The target was UPF0301 protein R00917 from Rhizobium meliloti, and the binder was a nanobody of 118 residues.

Target sequence: MAKNVLHTIRERGFLDGQFLIAMPGMFDTNFARTVIFVCAHSEDGAMGFILNRPQRLTFPDVLLHLQLLDPDEAIRLPSATREFQIQAGGPVETGRGFVLHSDDYLSDSSIPVSDDICLTATLDIVRAISRGEGPLKATMLLGYAGWGPGQLEAEITQNGWLTCPAQEELIFSRDLDEKYDRALALMGVSPAMLSTDSGHA

Starting nanobody sequence: QWQLVESGGGLVQAGGSLRLSCTASGFDISGYGMGWYRQTAGNEREWVAFILTSLLKSYADSVKGRFTISRDNAKNTVYLQMNSLKPEDTAVYYCATMNIFLNEKVSWGQGTPVTVSS

The two are predicted to dock like this:
């Protein structure tokens, strides 16, 4: 990793709270046309979540798997609970769940990751959501994207990603298919204006 | 038998530092979130810090900037580096596993006492 890349990143700050928007040349199918929310970034690496990949599991499926719901009870869940959004957050630890959520819900294990946004990966929030006592805004992600030390910085230098400040509305939007184009629109960029590069992790 | 053993406590003057350790046996901490708590006599345990991954950590407001939580999964150990200690940090410190997906157990250690003299 070049010293100039590290110097530039330190001068601009790390990318916590930013979106990464995959450039059209992204050949890794895990990341082609993705929008990623970066929840942690430091000299030790980065971690983020893909916001626009669907997951076929439903929230009742998750509750049954976690033994928080008997099969007979699944049909009686309120619509809002049954329809709680679950997404594919990335290729690392795809069986591990993470909830991005508004900060009106907090527990001992909740981690602030942006202004007014927290990450919780413990059963308490799943139970709270199942009871209608969860945060006002939330989405569950299975798996995450990870970068080693210097890796994200190098990929940005090689034009793998565009970056922009995250917007809460886009994080929690249920319209996954439009997220990529909407993220590009935040920057005033059309897909035709982009050049190719490749990704990572 | 899941066991957590805290160590590293002791007597220290205000402004000093201590490093607490929590070593697990009977299970692998790599799959768990880990937390530090503290308790003074007659009071409920107070949350101090939480670590989910080496990149994802949180702290109580009273310790932010002074305490650092870290983990070494190869040694099955979690650490709490406590700097700029104050008399109000005097407590028994406990580590605990936190619930995550699947049949997670909450487990506590026996605690390690910390006394900060003025």
């Amino acid at each position: 990793m070049a010293k100039n890349v590290l110097h530039t990143i330190r001068e601009r700050g790390f990318l916590d709270g930013q979106f990464l928007i995959a450039m059209p040349g992204m050949f890794d199918t895990n990341f082609a046309r993705t929008v990623i929310f970066v929840c942690a970034h430091s000299e030790d690496g980065a971690m983020g979540f893909i916001l626009n990949r669907p997951q076929r599991l439903t929230f009742p499926d998750v509750l049954l798997h976690l033994q928080l719901l008997d099969p007979d009870e699944a049909i009686r869940l309120p619509s809002a609970t049954r329809e709680f959004q679950i997404q594919a957050g990335g290729p690392v630890e795809t069986g591990r769940g993470f909830v991005l959520h508004s900060d009106d819900y907090l527990s001992d294990s909740s981690i602030p990751v942006s202004d007014d946004i927290c990450l919780t990966a413990t059963l308490d929030i799943v139970r709270a959501i199942s009871r209608g006592e969860g945060p006002l805004k939330a989405t569950m992600l299975l798996g995450y994207a990870g970068w080693g030390p210097g890796q994200l910085e190098a990929e940005i230098t090689q034009n793998g990603w565009l970056t922009c400040p995250a917007q809460e509305e886009l994080i929690f939007s249920r319209d996954l298919d439009e997220k990529y184009d909407r993220a590009l629109a935040l920057m005033g960029v059309s897909p035709a204006m982009l050049s190719t590069d490749s990704g990572h992790a | 038998q899941w066991q957590l053993v805290e160590s590293g406590g002791g007597l220290v003057q205000a402004g000093g530092s201590l490093r607490l350790s929590c070593t697990a046996s009977g299970f692998d901490i790599s799959g768990y979130g880990m937390g530090w708590y503290r308790q003074t006599a007659g009071n409920e345990r107070e949350w101090v810090a939480f670590i989910l991954t080496s990149l994802l950590k949180s702290y109580a407001d009273s310790v932010k900037g002074r305490f650092t939580i870290s983990r070494d999964n190869a040694k099955n150990t979690v650490y709490l580096q406590m700097n700029s200690l104050k008399p109000e940090d005097t407590a028994v410190y406990y580590c605990a596993t936190m619930n995550i997906f699947l049949n997670e157990k909450v487990s506590w250690g026996q605690g390690t006492p910390v006394t900060v003299s003025s």

Residues are numbered sequentially along each chain, not by an antibody convention. The site on the target was largely hydrophobic, with strands contributing Met47, Phe98, Ile111 and Met140, and helices contributing Leu66, Leu123 and Val126. It also included the charged Arg96 and loop residues such as Asp108, Ala121 and Thr122.

All structures and outcomes here were computed, with effects judged by comparing predicted interfaces, and none was measured. Each variant was built on the best design up to that point, called the parent sequence, and compared with it.

## Variant 1: Ile100Thr

The starting nanobody could not be placed reliably on the target, so Ile100, in its CDR3 loop, had no assignable contacts. The binding prediction for Ile100Thr was a large gain.

The complex now had a defined arrangement, with Thr100 resting against target Arg96. A smaller, polar side chain probably suited this charged neighbour better than a hydrocarbon did. The variant became the parent sequence.

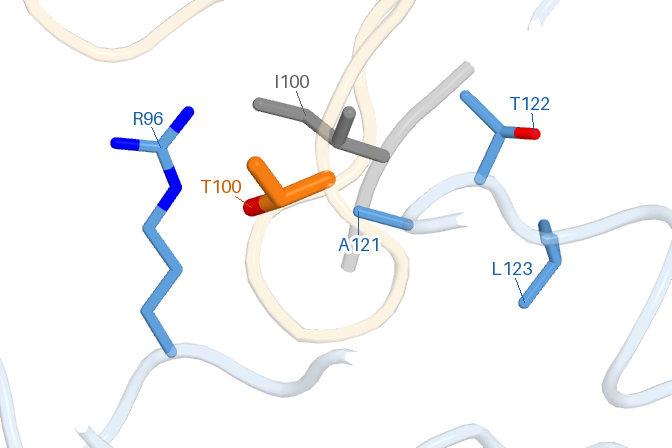
Ile100Thr, with the old side chain in gray, the new one in orange and target residues Arg96, Ala121, Thr122 and Leu123 in blue. Dashes in these pictures mark polar contacts in a single prediction; the text goes by what most predictions agree on, which may be fewer bonds.

## Variant 2: Leu52Asn, Leu55Phe and Met98Leu

In the binder's CDR2, Leu52 lay against target Phe98, Ile111 and Ala121, and Leu55 against target Asp44, Gly45 and Ala46. Met98 of CDR3 grazed target Thr122. Together, the three replacements gave a far worse predicted binder.

No dependable binding arrangement remained, and the variant was discarded. Putting polar asparagine into a hydrophobic contact may have been costly, as may the added bulk at position 55, but the effects could not be separated.

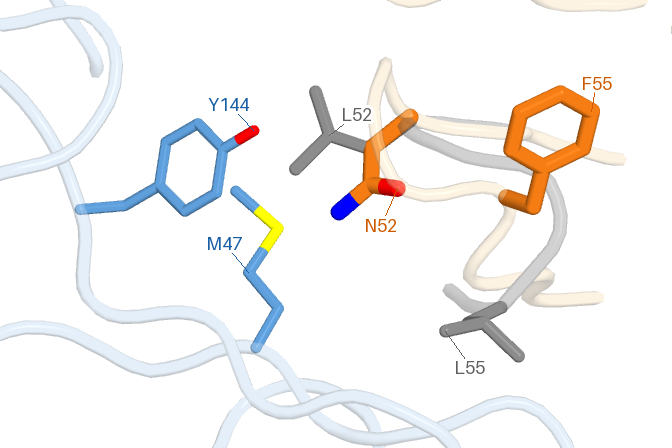
Leu55Phe and Leu52Asn with target Met47 and Tyr144, the old binder superimposed on the new pose.

## Variant 3: Gly33Asn, Leu52Ile and Thr100Asp

Gly33 of CDR1 had no consistent partner. Binder Leu52 touched target Phe98, Ile111 and Ala121, while binder Thr100 touched target Arg96. With the three replacements, predicted affinity increased relative to the parent sequence.

Asn33 formed hydrogen bonds to target Arg96 and the backbone of Ala121. Ile52 preserved the leucine's packing, and its backbone also bonded to Arg96, as did that of binder Gly31. Asp100 made only slight contact. Elsewhere, hydrogen bonds to target Asp108 and Ser110 disappeared. The new network around Arg96 plausibly outweighed those losses, although no single replacement could be credited. All three were carried forward.

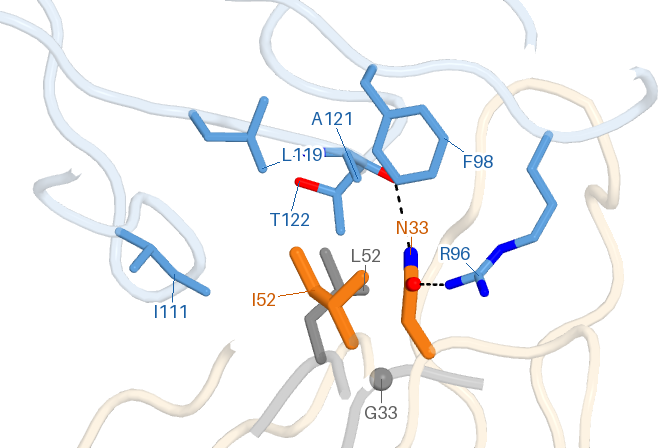
Leu52Ile and Gly33Asn among target Arg96, Phe98, Ile111 and Ala121.

## Variant 4: Ser30Trp

Ser30 of CDR1 only just reached target Glu93 and Arg96. In predicted binding, Ser30Trp left the nanobody about on par with the parent sequence.

The tryptophan leaned on Glu93, and binder Asp100 formed a salt bridge with Arg96. However, binder Gly31 lost its bond to that arginine, and the positive charge of binder Arg71 came close to it. These changes may have cancelled out, and serine was retained.

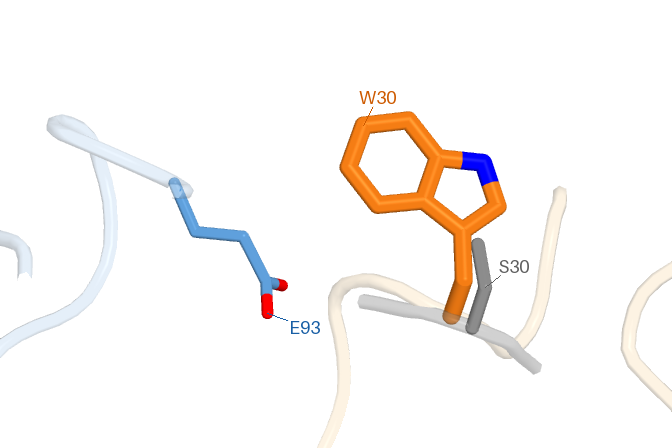
Ser30Trp beside target Glu93.

## Variant 5: Asn33Tyr

Binder Asn33 linked target Arg96 and the backbone of Ala121 through hydrogen bonds. The Asn33Tyr variant lost predicted affinity.

Tyrosine packed against both residues and still bonded to Arg96, but the bond to Ala121 was gone, as was the backbone bond from binder Ile52 to Arg96. New contacts elsewhere did not make up the difference. The short amide apparently fitted this network better than a large ring, and it stayed.

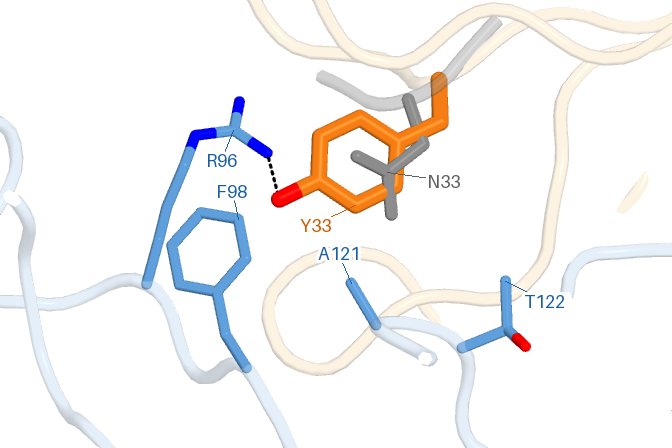
Asn33Tyr with target Arg96, Phe98, Ala121 and Thr122.

## Variant 6: Leu55Met, Asp100Phe and Leu102Thr

Binder Leu55 covered target residues Asp44 to Ala46, and binder Leu102 covered Gly95 to Gly97. Asp100 of CDR3 brushed target Arg96, Ala121 and Thr122. Compared with the parent sequence, the variant ranked lower for predicted binding.

Phe100 entered a broad hydrophobic patch that included target Phe98, Val126 and Met140. Met55 extended toward target Ala40, and Thr102 touched target His65. Meanwhile binder Phe101 lost contact with target Gly97 and Phe98, suggesting that the new ring gained its packing partly at its neighbour's expense. None of the replacements was tested alone or kept.

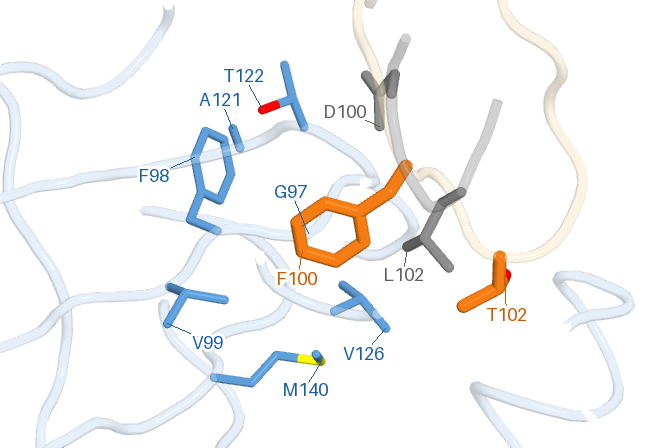
Asp100Phe and Leu102Thr with target residues including Gly97, Phe98, Val126 and Met140.

## Variant 7: Ser58Phe

Ser58 of CDR2 sat against target Ile111. The computed result for Ser58Phe was a large loss of binding.

Phenylalanine touched the same residue, but binder Trp47 and Phe50 parted from target Asp108 and Thr122, respectively, and binder Gly31 lost its bond to target Arg96. The ring was probably too large to fit without disturbing the surrounding interface. The parent sequence was unchanged.

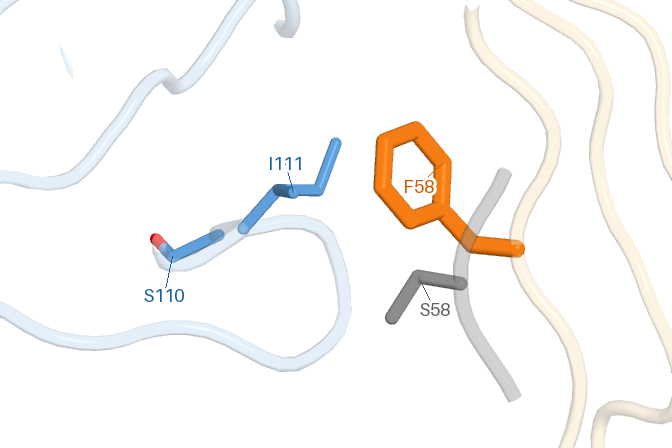
Ser58Phe next to target Ser110 and Ile111.

## Variant 8: Phe101Val

Phe101 of CDR3 contacted target Gly97 to Val99, Ala121 to Leu123, Val126 and Met140. Phe101Val produced a better predicted binder.

Valine retained only the contacts with Gly97, Ala121, Val126 and Met140, but its neighbours engaged more fully. Binder Asn99 bonded to the backbone of target Leu123, while binder Leu102 reached target Val62 and made a backbone hydrogen bond to His65. A compact hydrophobic residue may have let the whole loop settle, illustrating why a side chain cannot be judged by its own contacts alone. Val101 entered the parent sequence.

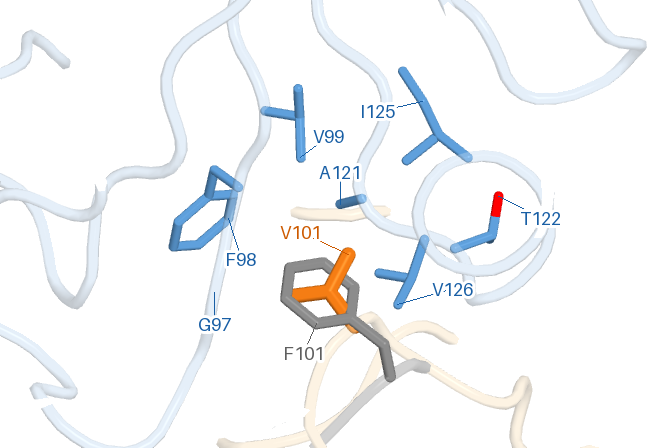
Phe101Val among target Gly97, Phe98, Val99, Ala121 and Val126.

## Variant 9: Tyr32Leu, Asn99Ser and Glu104Asp

Tyr32 of CDR1 skimmed target Arg96. In CDR3, Asn99 and Glu104 both touched target Leu123, and Asn99 also bonded to its backbone. After the three replacements, modelled affinity roughly matched that of the parent sequence.

Leu32 remained marginal, Ser99 preserved the hydrogen bond, and Asp104 lightly touched target Leu66 and Leu123. The new residues seemed to do much the same work as the old, and they were not adopted from this variant.

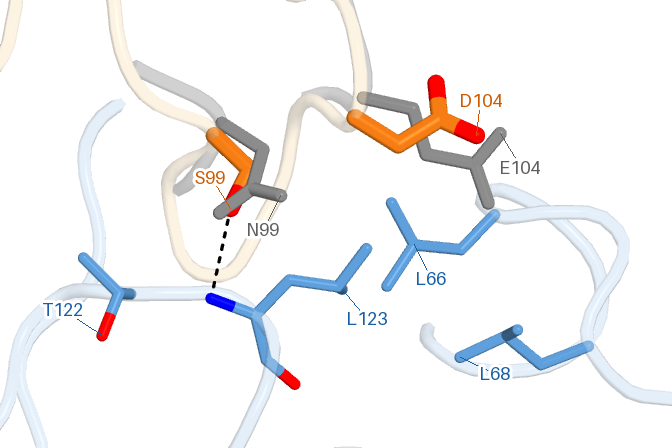
Asn99Ser and Glu104Asp with target Leu66, Leu68, Thr122 and Leu123.

## Variant 10: Asn99Ser

Binder Asn99, which packed against target Leu123 and bonded to its backbone, was next changed alone. Asn99Ser was expected to make the binder roughly equal to the parent sequence in binding.

Serine maintained both interactions, suggesting that either small polar residue could serve. Asparagine remained in the parent sequence.

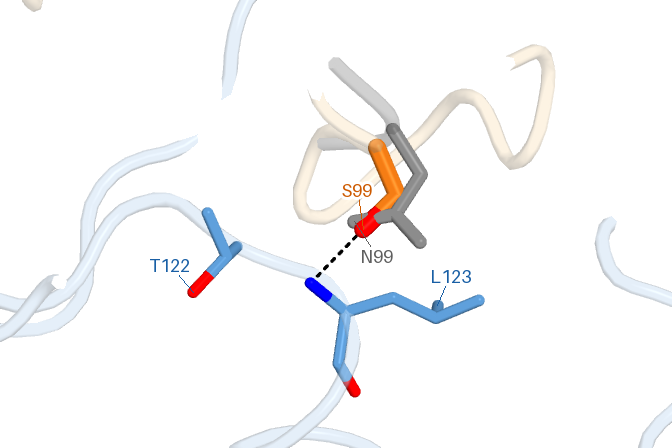
Asn99Ser beside target Thr122 and Leu123.

## Variant 11: Met98Leu

In this parent sequence, binder Met98 had no persistent contact with the target. The Met98Leu variant essentially kept its predicted affinity.

Leucine found no partner either, which probably explained why this conservative exchange mattered little. It was not carried forward.

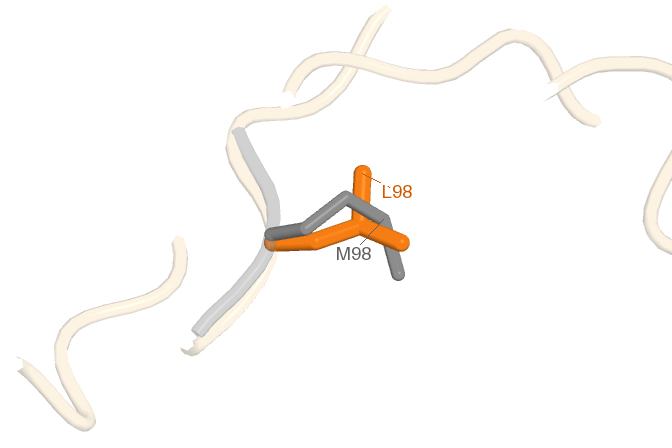
Met98Leu, with no target residue near enough to be shown.

## Variant 12: Thr53Val, Val101Asn and Glu104Trp

Thr53 of CDR2 rested on target Met47 and Tyr144. In CDR3, Val101 occupied the patch around target Val126 and Met140, and Glu104 touched target Leu123. Set against the parent sequence, this variant ranked far lower for modelled binding.

The nanobody could no longer be positioned with confidence, so no new contacts could be assigned. Burying a polar amide at position 101 was a plausible cause, though the bulky tryptophan or the lost threonine hydroxyl could also have contributed. All three replacements were rejected.

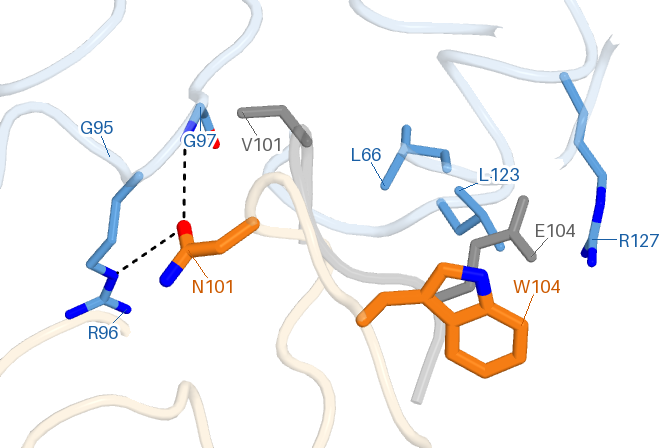
Val101Asn and Glu104Trp with target Leu66, Arg96, Gly97 and Leu123, the old binder overlaid on the new pose.

## Variant 13: Tyr32Glu

Binder Tyr32 made only glancing contact with target Arg96. The binding prediction for Tyr32Glu was no appreciable change.

Glutamate stayed at the fringe of the arginine and formed no salt bridge. Opposite charges help most when geometry holds them together, which this position apparently did not do. Tyrosine was kept.

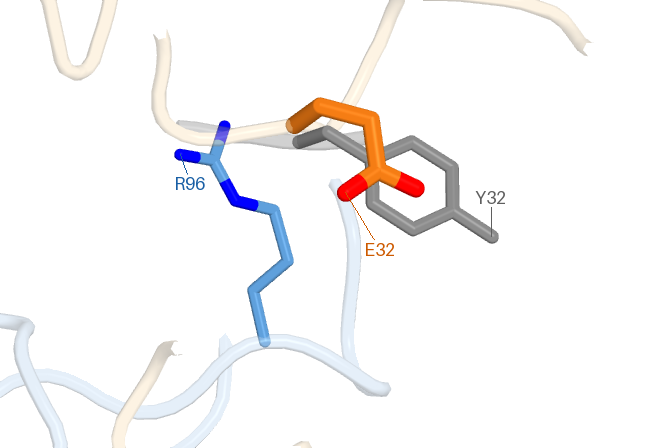
Tyr32Glu near target Arg96.

## Variant 14: Phe50His

Phe50 of CDR2 lay against target Ser109. Phe50His brought little change in computed binding.

Histidine touched both target Asp108 and Ser109, while binder Ile52 lost contact with target Ile111. This polar loop seemed to accept either ring, and phenylalanine stayed.

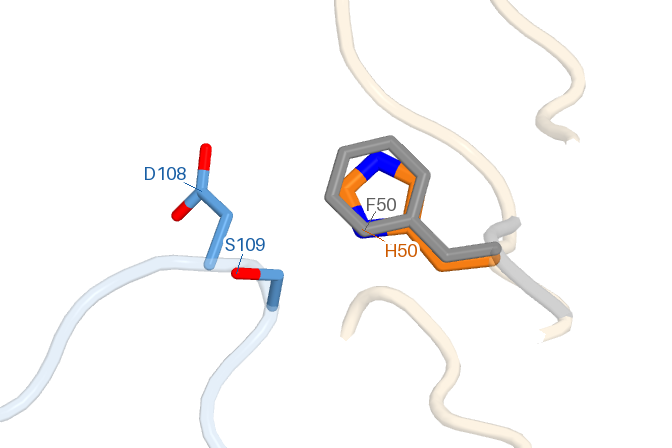
Phe50His with target Asp108 and Ser109.

## Variant 15: Ser58Gly, Asn99Ser and Glu104Asp

By this stage, binder Ser58 was hydrogen bonded to the backbone of target Asp108. Binder Asn99 and Glu104 still touched target Leu123, the former also bonding to its backbone. With these replacements, predicted affinity rose above that of the parent sequence.

Gly58 had no stable contact, Ser99 touched Leu123 without the hydrogen bond, and Asp104 packed against target Leu66. These contacts did not explain the gain. Since both CDR3 replacements had appeared in the neutral variant 9, glycine may have helped by providing room or backbone freedom, but it was not tested alone. All three were carried forward.

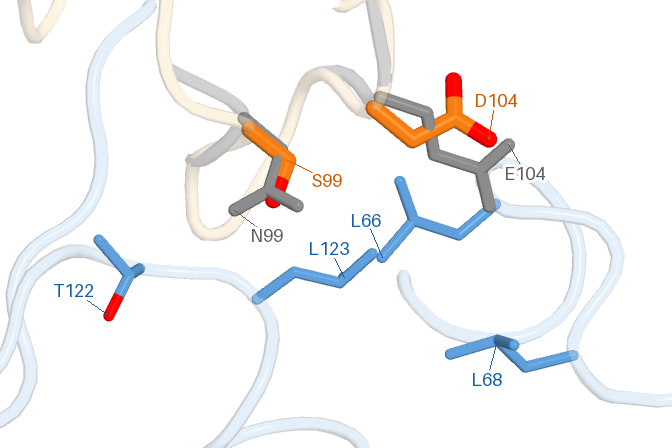
Asn99Ser and Glu104Asp alongside target Leu66, Leu68, Thr122 and Leu123.

## Variant 16: Val101Phe

Binder Val101 touched target Gly97, Ala121, Val126 and Met140. Restoring phenylalanine was predicted to make the binder inferior to the parent sequence.

The ring reached target Leu123 in place of Ala121. Binder Leu102 lost target Val62, and CDR2 lost contacts with target Phe98 and Tyr144. As in variant 8, the larger residue appeared to hinder packing elsewhere, and valine was retained.

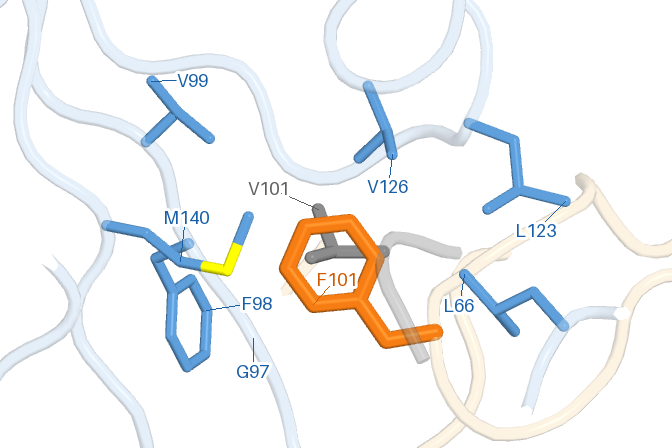
Val101Phe among target Gly97, Leu123, Val126 and Met140.

## Variant 17: Asn33Trp

Binder Asn33 still held its hydrogen bonds to target Arg96 and the Ala121 backbone. The Asn33Trp variant lost affinity in the prediction.

Tryptophan bonded instead to target Glu93 and lay against Arg96, Phe98 and Ala121. Binder Ile52 again lost its backbone bond to Arg96. As with tyrosine, extra aromatic surface seemed a poor exchange for well-placed hydrogen bonds, and asparagine was kept.

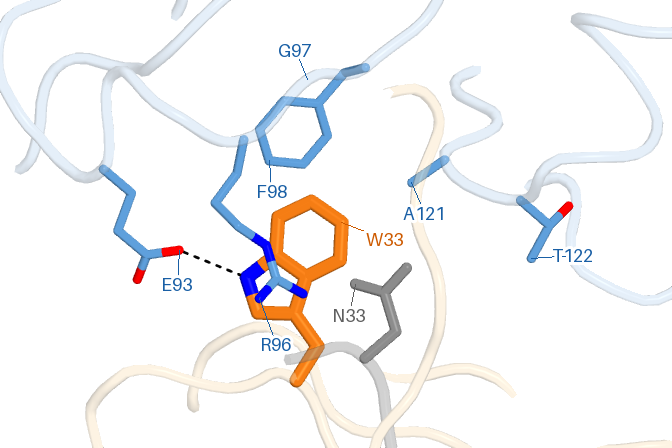
Asn33Trp with target Glu93, Arg96, Phe98 and Ala121.

## Variant 18: Tyr32Leu

Binder Tyr32 remained at the edge of target Arg96. Relative to the parent sequence, Tyr32Leu ranked about equally for predicted binding.

Leucine was similarly peripheral and was not adopted. With aromatic, acidic and aliphatic residues performing alike, this side chain probably contributed little.

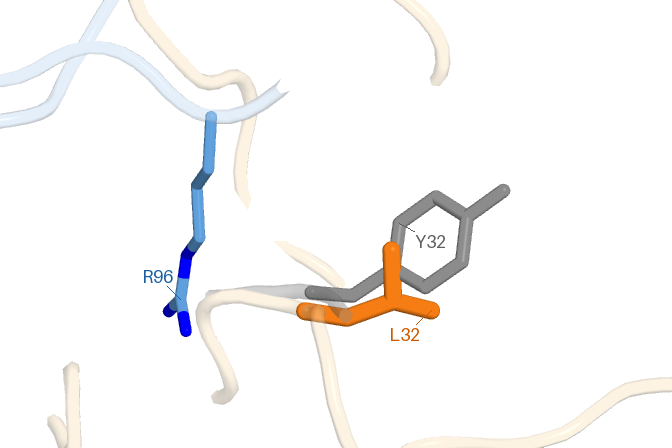
Tyr32Leu beside target Arg96.

## Variant 19: Met98Leu

Binder Met98 now lightly touched target Ser109 and Thr122. The computed verdict on Met98Leu was again no real change in binding.

Leucine packed against Thr122, and binder Ser99 bonded to the backbone of target Leu123. These adjustments were apparently too small to matter, and methionine stayed.

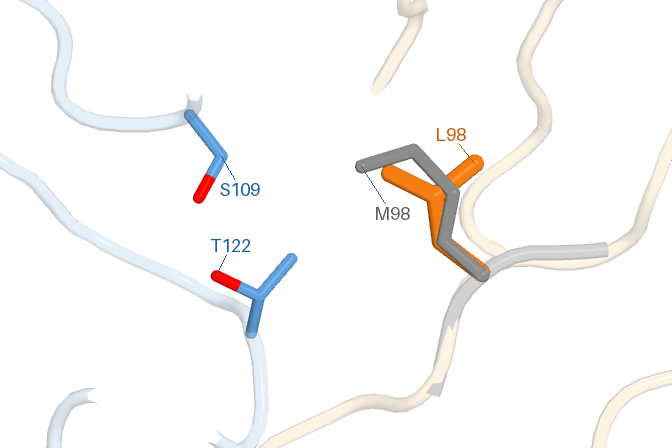
Met98Leu with target Ser109 and Thr122.

## The resulting design

Variant 15 was the best design overall, with far better predicted binding than the starting nanobody. It differed from the start by Gly33Asn, Leu52Ile, Ser58Gly, Asn99Ser, Ile100Asp, Phe101Val and Glu104Asp.

Final sequence: QWQLVESGGGLVQAGGSLRLSCTASGFDISGYNMGWYRQTAGNEREWVAFIITSLLKGYADSVKGRFTISRDNAKNTVYLQMNSLKPEDTAVYYCATMSDVLNDKVSWGQGTPVTVSS

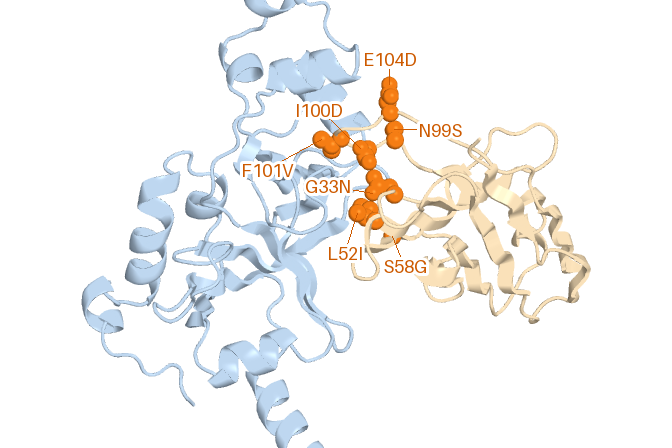
The whole final complex, with the target in pale blue, the binder in pale orange and the side chains that differ from the start as orange spheres.

The predictions favored a binder that surrounded target Arg96 with hydrogen bonds and covered the nearby hydrophobic surface. The bonds came from the backbones of binder Gly31 and Ile52 and from Asn33, which also engaged the backbone of target Ala121. In CDR2, hydrophobic Phe50, Ile52, Leu55 and Leu56, together with Thr53, covered a region including target Ala46, Met47, Phe98, Ile111 and Tyr144, although their individual requirements were not fully resolved.

In CDR3, the predictions favored a compact hydrophobic residue, valine, at position 101 against target Val126 and Met140, with binder Leu102 reaching target Val62 and His65. Either small polar residue tried at binder position 99 served beside target Leu123, and binder positions 30, 32, 50 and 98 tolerated the single replacements examined.

The predictions argued against aromatic bulk at binder positions 33, 58 and 101. Less certainly, because the evidence came from combined replacements, they also argued against polar side chains at the hydrophobic contacts of positions 52 and 101.